Tuning a nanobody against a Thermococcaceae endonuclease

The target is an endonuclease from Thermococcaceae, possibly a single domain of it: MKVKTLTRELVTLATDLGLEAVPEYRTGDGTRIDVAVLKDGEKLLAIELENSYKWIRQRIVYNIVKASRAGFPELWIVYPFQAPSLGWIEEYAEELDVSISILKPEELKRALACF

The starting binder is a nanobody of 126 residues: QVQLQESGGGLVQAGGSLTLSCAVSGLTFSKYSMGWFRQAPGKEREFVAAIRKNGRNTYYTDSVKGRFTISRDNAKNTVFLQMNSLKPEDTAVYYCAANRRSSIPYLLYYSGADYWGQGTQVTVSS

A model of the two together, with the target as the first chain:
């Protein structure tokens, strides 16, 4: 997955849809979201580009907490490998009011267009 | 035994409106994301709209944005599709779908749905 190319494509596509995409979004508690999507100052979607299968479940849990604490109601994990089974992790996301999706890079454009 | 029963289809003139309903039984409705798909004669079943189990997040195919609204009532175990400004291109059999897995690829592709309704015909005349 070519992270810089995909990030640039995300910014362009979000702009065409009337959204603001902010790469390397700095949260109020000092963490960083790979791409945040906003509209009129409202936090809509956190996107995390995960280019490694190593520790993917643990990294997803961390990203759920990060999105929740930053006030994002939706989190997309862009992941080029076979999606892991989430099990309790999905229920945990729901408890934190974060709607999570795992997307392959090629699914991202259509998903954002349906957002 | 799971049942999804669509209703509200019919014949309507272009520019008109219809509301589809899908009554769901045999599952814990609040644990499922819900969607609508449609199939015109000779075409593949295509995504129309989806709503997550929490009722907050909705998704629409581009051709219906601004005209169609998906909603759900967990107390009535029912999902709705309000269709406004209907066009002849909207003519299809509309299917309700239930998804236990809420990740977006499962919602946008018909192969991701766990349960299907029988369909209701919507016909839009010019």
């Amino acid at each position: 997955m070519k992270v810089k190319t995909l990030t640039r494509e995300l910014v362009t596509l979000a702009t065409d849809l009337g959204l603001e995409a902010v790469p390397e979004y700095r949260t109020g508690d000092g963490t960083r979201i790979d791409v945040a999507v906003l509209k009129d100052g409202e936090k809509l979607l956190a996107i995390e580009l995960e280019n490694s299968y190593k520790w993917i479940r643990q990294r997803i849990v961390y990203n759920i907490v990060k999105a929740s604490r930053a006030g994002f109601p939706e989190l997309w994990i862009v992941y080029p490998f076979q999606a892991p089974s989430l099990g309790w992790i999905e229920e945990y996301a729901e408890e934190l009011d974060v709607s999570i999706s795992i997307l392959k890079p090629e699914e991202l454009k259509r998903a954002l267009a349906c957002f | 035994q799971v049942q999804l029963q669509e209703s509200g289809g019919g014949l309507v003139q272009a520019g008109g409106s219809l509301t589809l309903s899908c009554a769901v039984s045999g599952l814990t409705f609040s644990k499922y994301s819900m969607g609508w798909f449609r199939q015109a004669p000779g075409k593949e079943r295509e995504f129309v709209a989806a709503i997550r189990k929490n009722g907050r997040n909705t998704y629409y195919t581009d051709s219906v944005k601004g005209r169609f609204t998906i909603s759900r009532d967990n107390a009535k175990n029912t999902v709705f599709l309000q269709m406004n400004s209907l066009k002849p291109e909207d003519t299809a059999v509309y299917y309700c779908a239930a998804n236990r897995r809420s990740s977006i690829p499962y919602l946008l592709y018909y192969s991701g749905a766990d349960y299907w309704g029988q369909g209701t015909q919507v016909t839009v005349s010019s």

Both chains are numbered sequentially, without an antibody numbering scheme. The nanobody's CDR2 loop meets the target's E74, E94 and the strand around S99, while CDR3 runs along that strand and onto the helix bearing R110. Framework residues F47, Y60 and K65 gather around the target's C114.

All structures and outcomes here are computed, and none has been measured. Each mutant carries a swap in the nanobody and is compared with the incumbent, the best design so far.

1. What does S103->F, an aromatic ring in place of a small CDR3 side chain, do? Prediction: computed binding goes down sharply. The serine rests against the target's S101 and hydrogen-bonds to the backbone of its I102. Phenylalanine makes no lasting contact, and the neighboring binder residue I104 loses its backbone bond to S101. The ring probably cannot fit so close to the strand.

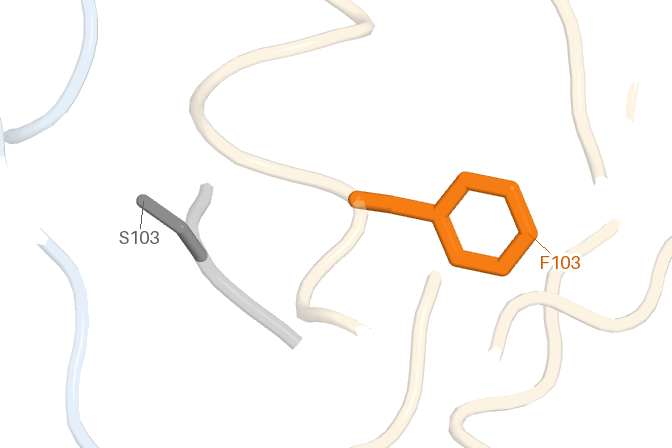
S103->F, with the old binder laid onto the new pose and no target residue near enough to draw; close-ups show the old side chain gray, the new one orange and target residues blue. Here and below, any dashes link polar atoms that lie close in one sampled model; the description keeps to bonds found in a majority of the models.

2. How does the branched side chain of S103->I fare? Prediction: affinity is expected to be lower. Isoleucine only grazes the target's E74 and S101, and the bond to I102 is gone. The binder's L108 picks up the target's E107, but I104 again loses its backbone bond and P105 leaves its partners. Both results suggest that this spot needs a small hydrogen-bonding residue.

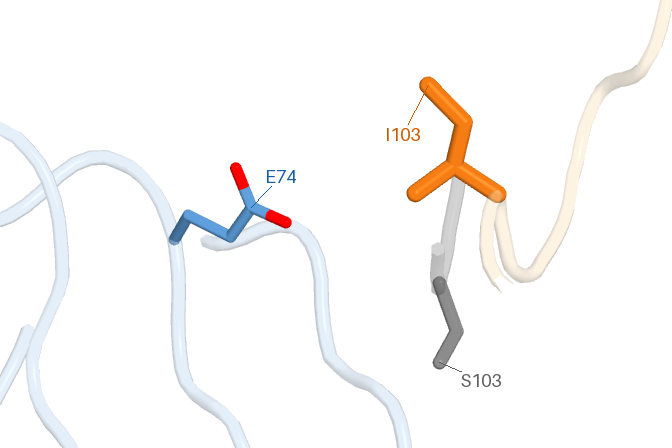
S103->I near the target's E74, with the old binder laid onto the new pose.

3. What follows when K53->A removes a positive charge from CDR2? Prediction: computed binding stays about level. The lysine's salt bridge and packing with the target's E94 disappear, as do the binder's N54 bond to S99 and its L108 packing on R110. The bridge seems to add little overall, perhaps because water competes for both charges.

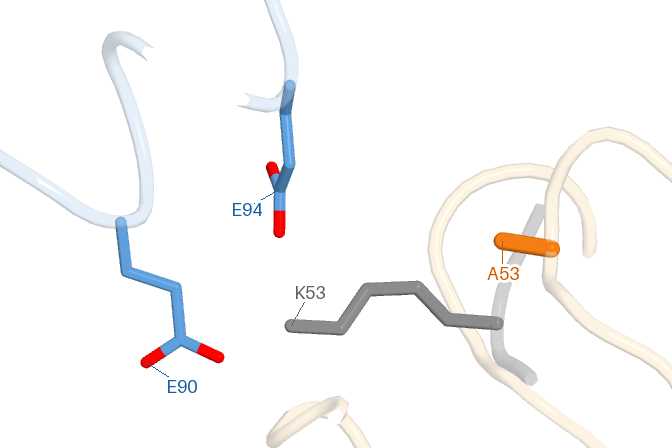
K53->A with the target's E90 and E94.

4. What happens when I104->S makes a CDR3 side chain small and polar? Prediction: the mutant comes out far behind, with no reliable placement on the target. Isoleucine lies against the target's W76, S101, L103 and A111 and forms a backbone bond to S101. Serine is probably too small and polar to cover this largely hydrophobic patch.

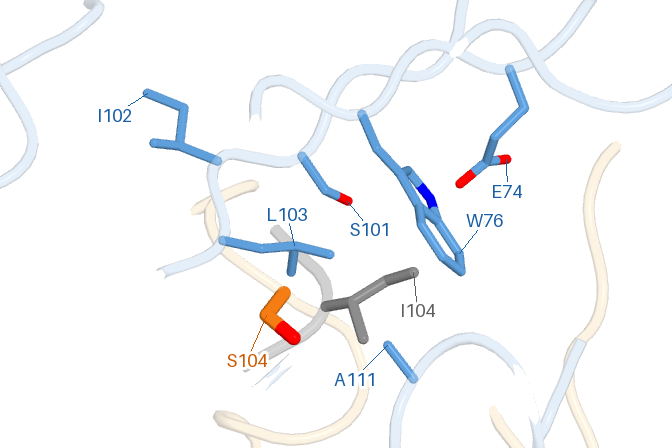
I104->S with the target's E74, W76, S101, I102, L103 and A111.

5. Where does L108->Q, an amide further along CDR3, leave the design? Prediction: the calculation strongly disfavors it and cannot settle on a pose. Leucine nestles against the target's R110, A111 and C114 while its backbone bonds to R110. A polar tip plausibly suits this helix face poorly.

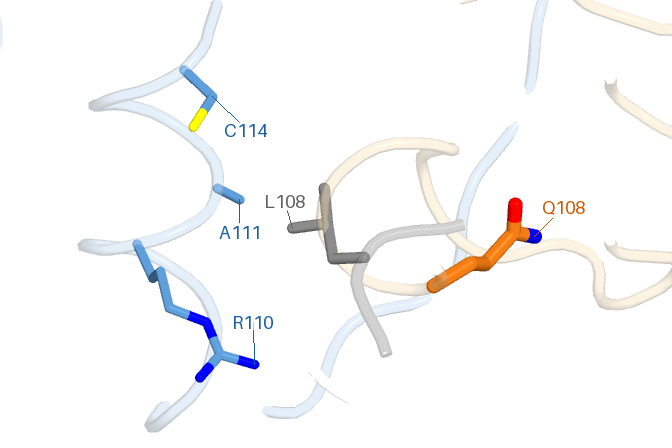
L108->Q with the target's R110, A111 and C114.

6. What is the effect of Y59->F, which removes a hydroxyl in CDR2? Prediction: affinity is expected to fall steeply, and the binding pose becomes uncertain. Tyrosine hydrogen-bonds to the target's E74 and leans on E74, C114 and F115. Since only the hydroxyl is removed, its bond to E74 looks important.

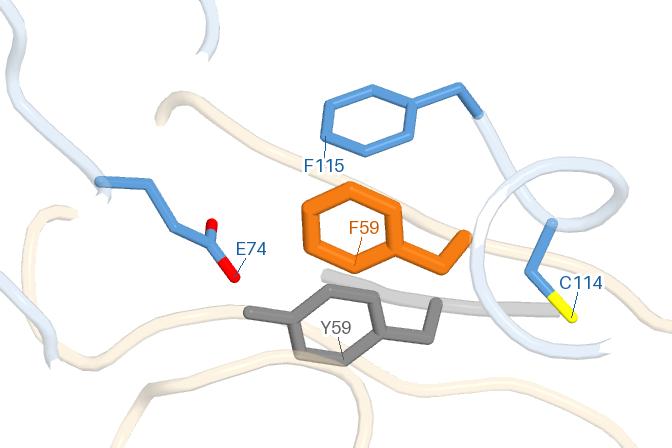
Y59->F with the target's E74, C114 and F115.

7. How does N57->Q, lengthening a CDR2 amide by one carbon, compare? Prediction: computed binding goes up, and this mutant becomes the incumbent. Asparagine hydrogen-bonds to the target's E74 and S99, whereas glutamine keeps only the bond to S99. The longer chain may meet that serine more comfortably, though the contacts alone do not explain the gain.

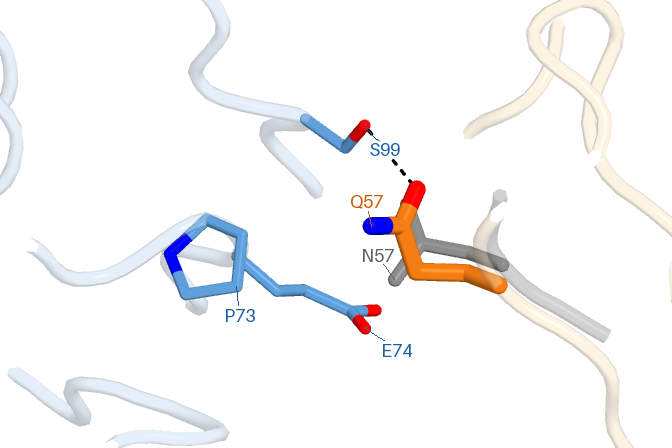
N57->Q with the target's P73, E74 and S99.

8. What comes of Y109->D, trading a CDR3 ring for a negative charge? Prediction: the mutant comes out ahead, and the swap is carried forward alongside Q57. Tyrosine lies against the target's R110, while aspartate has no persistent partner. Elsewhere, the binder's K53 gains a salt bridge to the target's E90. A general attraction to R110 might help, but no direct contact at this position accounts for the result.

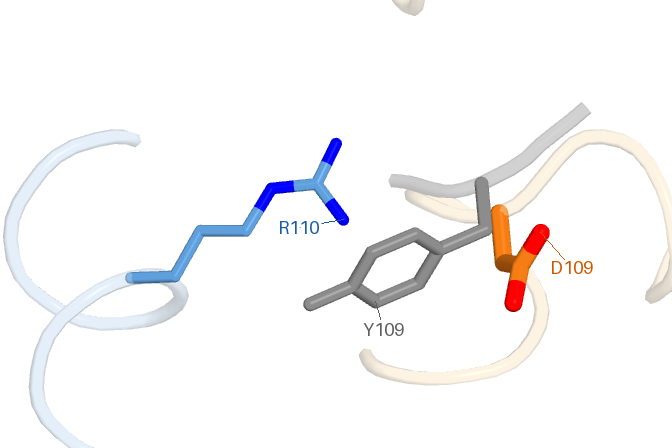
Y109->D with the target's R110.

9. What does Q57->M, similar in length but nonpolar, do in CDR2? Prediction: the swap is expected to reduce affinity greatly. Glutamine bonds to and rests on the target's S99, but methionine lies against F115 instead. The binder's R52 and N54 also lose bonds to the target's I100 and S99, respectively. An amide here, whether asparagine or glutamine, appears to help hold CDR2 against the strand.

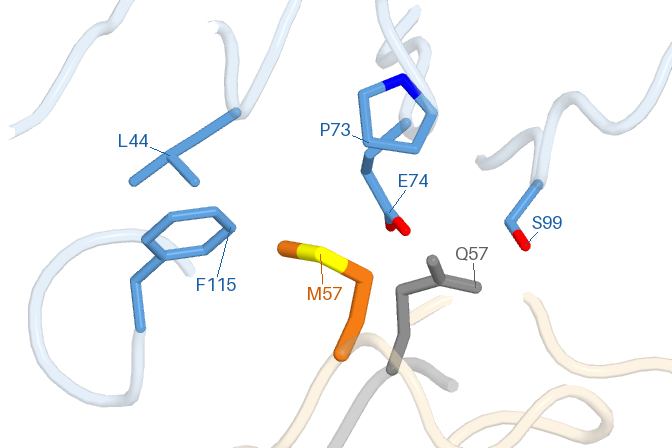
Q57->M with the target's L44, P73, E74, S99 and F115.

10. How does R52->S, which shortens and neutralizes a CDR2 side chain, turn out? Prediction: computed binding drops far below the incumbent's. Arginine forms a salt bridge with the target's E74, lies along S99, and bonds to S101 and the I100 backbone. Serine keeps none of this. The binder's N54 and Q57 both lose their bonds to S99, with N54 turning to the target's D97. Arginine's reach and charge seem to organize the loop.

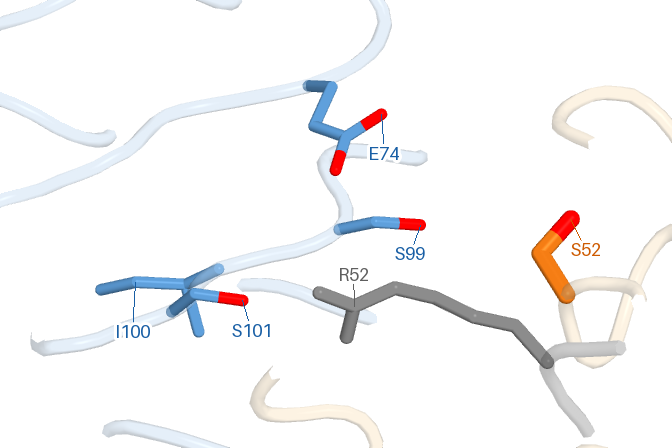
R52->S with the target's E74, S99, I100 and S101.

11. What happens with an acidic side chain in CDR3, L108->D? Prediction: the mutant falls well behind. Despite the positive charge on the target's R110, aspartate holds none of leucine's contacts. The binder's Y106 takes up the target's A111 and C114, while R52, K53 and N54 in CDR2 each lose an interaction. Charge apparently cannot replace leucine's nonpolar fit.

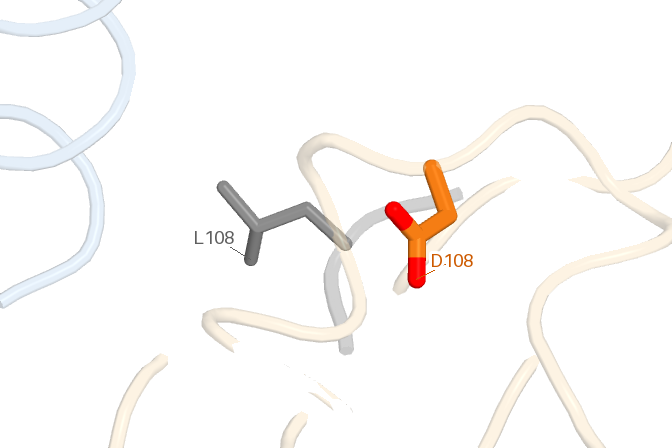
L108->D, with the old binder laid onto the new pose and no target residue near enough to draw.

12. What about an aromatic ring at that position, L108->Y? Prediction: affinity is expected to be much lower. Tyrosine still touches the target's R110 and A111, but loses C114 and the backbone bond to R110. The binder's R52, N54 and Q57 shed contacts with the target strand, suggesting that the ring shifts how the nanobody sits.

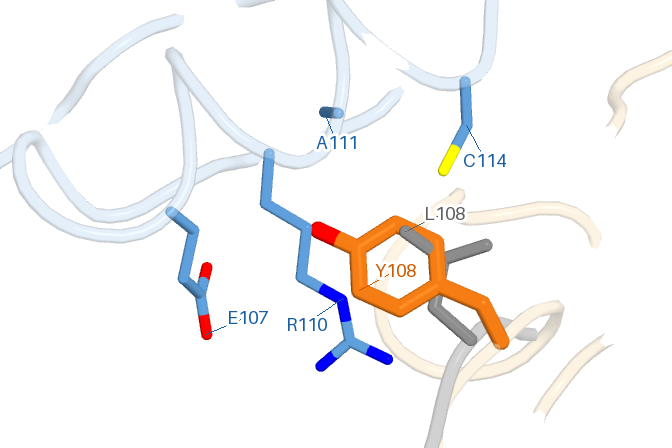
L108->Y with the target's E107, R110, A111 and C114.

13. How does the two-ring side chain of L108->W compare? Prediction: it is heavily disfavored by the calculation. Tryptophan retains none of leucine's contacts, and although the binder's S102 finds the target's E90, its R52, Q57 and Y59 each lose an interaction. Taken together, the swaps at 108 point to a need for both leucine's shape and its nonpolar character.

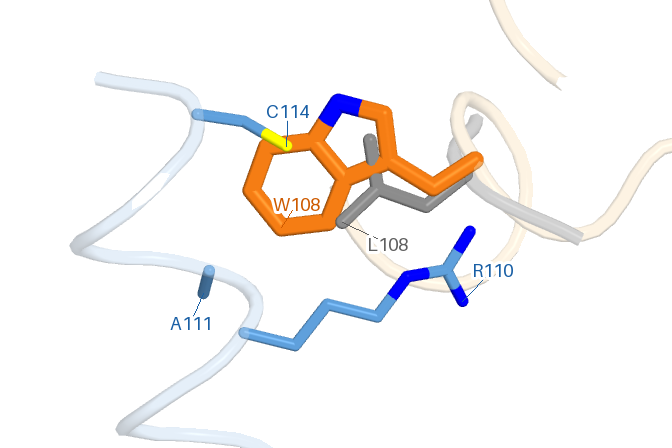
L108->W with the target's R110, A111 and C114.

14. What does Y59->W, enlarging the CDR2 ring, bring? Prediction: computed binding goes down by a wide margin. Tryptophan preserves the packing on the target's E74, C114 and F115 but not the hydrogen bond to E74. The binder's R52, Q57 and S103 also lose contacts with the strand. As with phenylalanine, an aromatic ring without tyrosine's hydroxyl seems insufficient.

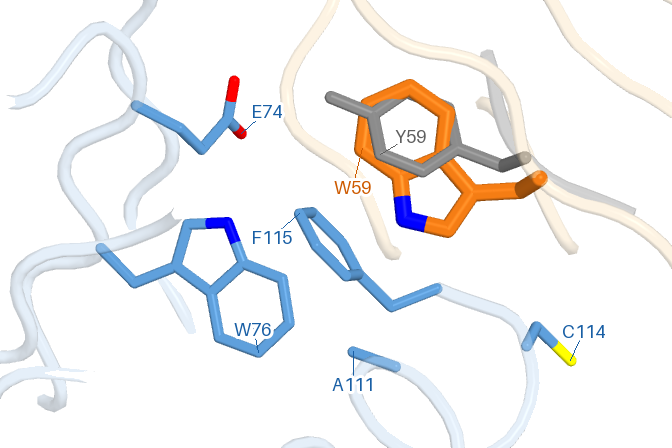
Y59->W with the target's E74, W76, A111, C114 and F115.

15. What results when P105->R puts a flexible, positive side chain in CDR3? Prediction: the swap is expected to reduce affinity. Proline sits against the target's L103 and E107, and arginine exchanges this for a salt bridge with E107. The binder's R100 and S102 gain polar contacts, but its R52, K53 and N54 each lose one. Proline's packing and rigidity may be worth more than the new bonds.

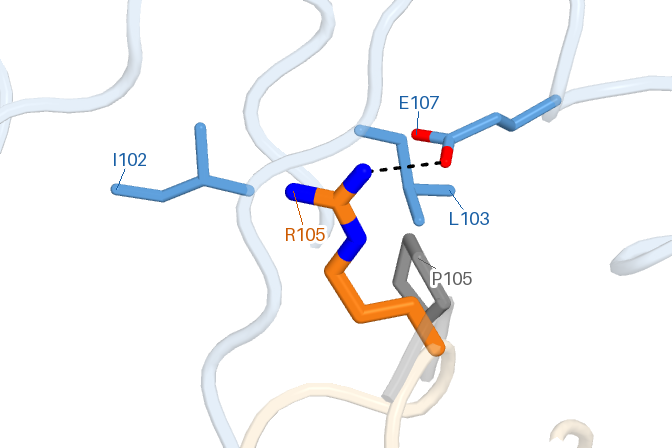
P105->R with the target's I102, L103 and E107.

16. What is the effect of adding bulk in CDR2 with T58->W? Prediction: the calculation finds essentially no difference, and the incumbent stays. Threonine and tryptophan both merely brush the target's C114, so the side chain probably points away from the interface.

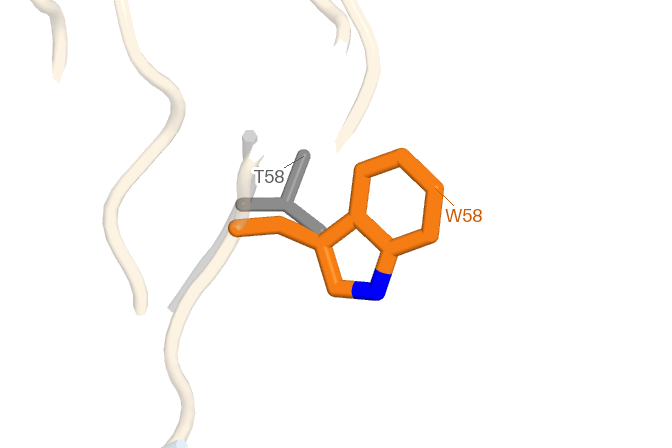
T58->W, with no target residue near enough to draw.

The best design overall carries N57->Q/Y109->D. Its predicted affinity is far higher than that of the start, and its interface is modelled with confidence.

Final sequence: QVQLQESGGGLVQAGGSLTLSCAVSGLTFSKYSMGWFRQAPGKEREFVAAIRKNGRQTYYTDSVKGRFTISRDNAKNTVFLQMNSLKPEDTAVYYCAANRRSSIPYLLDYSGADYWGQGTQVTVSS

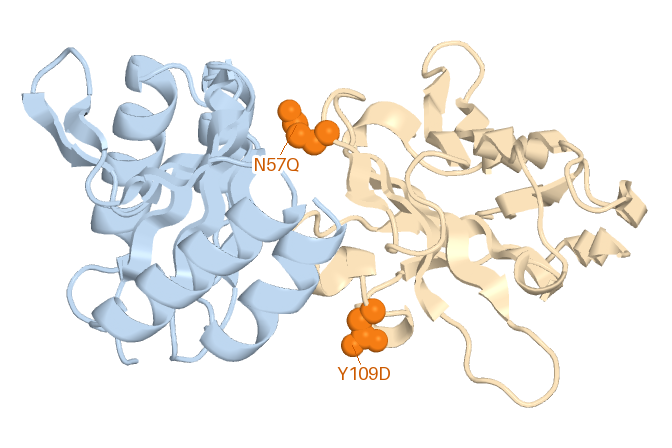
The final complex, with the target pale blue, the binder pale orange and the side chains that differ from the start as orange spheres.

For this target, the predictions favor a precise polar network around its E74 and its strand from S99 to I102. In the binder, that means a long, positive arginine at 52, an amide at 57 (glutamine over asparagine), tyrosine with its hydroxyl at 59, and a small serine at 103. Beside this network, they favor compact nonpolar side chains: the binder's I104 on the patch around the target's W76, P105 against its L103 and E107, and L108 on its R110, A111 and C114.

There is more freedom at binder positions 53 and 58, and aspartate is preferred to tyrosine at 109 despite making no steady contact. The calculations argue against bulk at 103, polar replacements at 104, polar or aromatic ones at 108, and giving up the hydrogen bonds at 52, 57 or 59. A new salt bridge is no assurance of higher predicted affinity when it comes at the cost of the existing fit.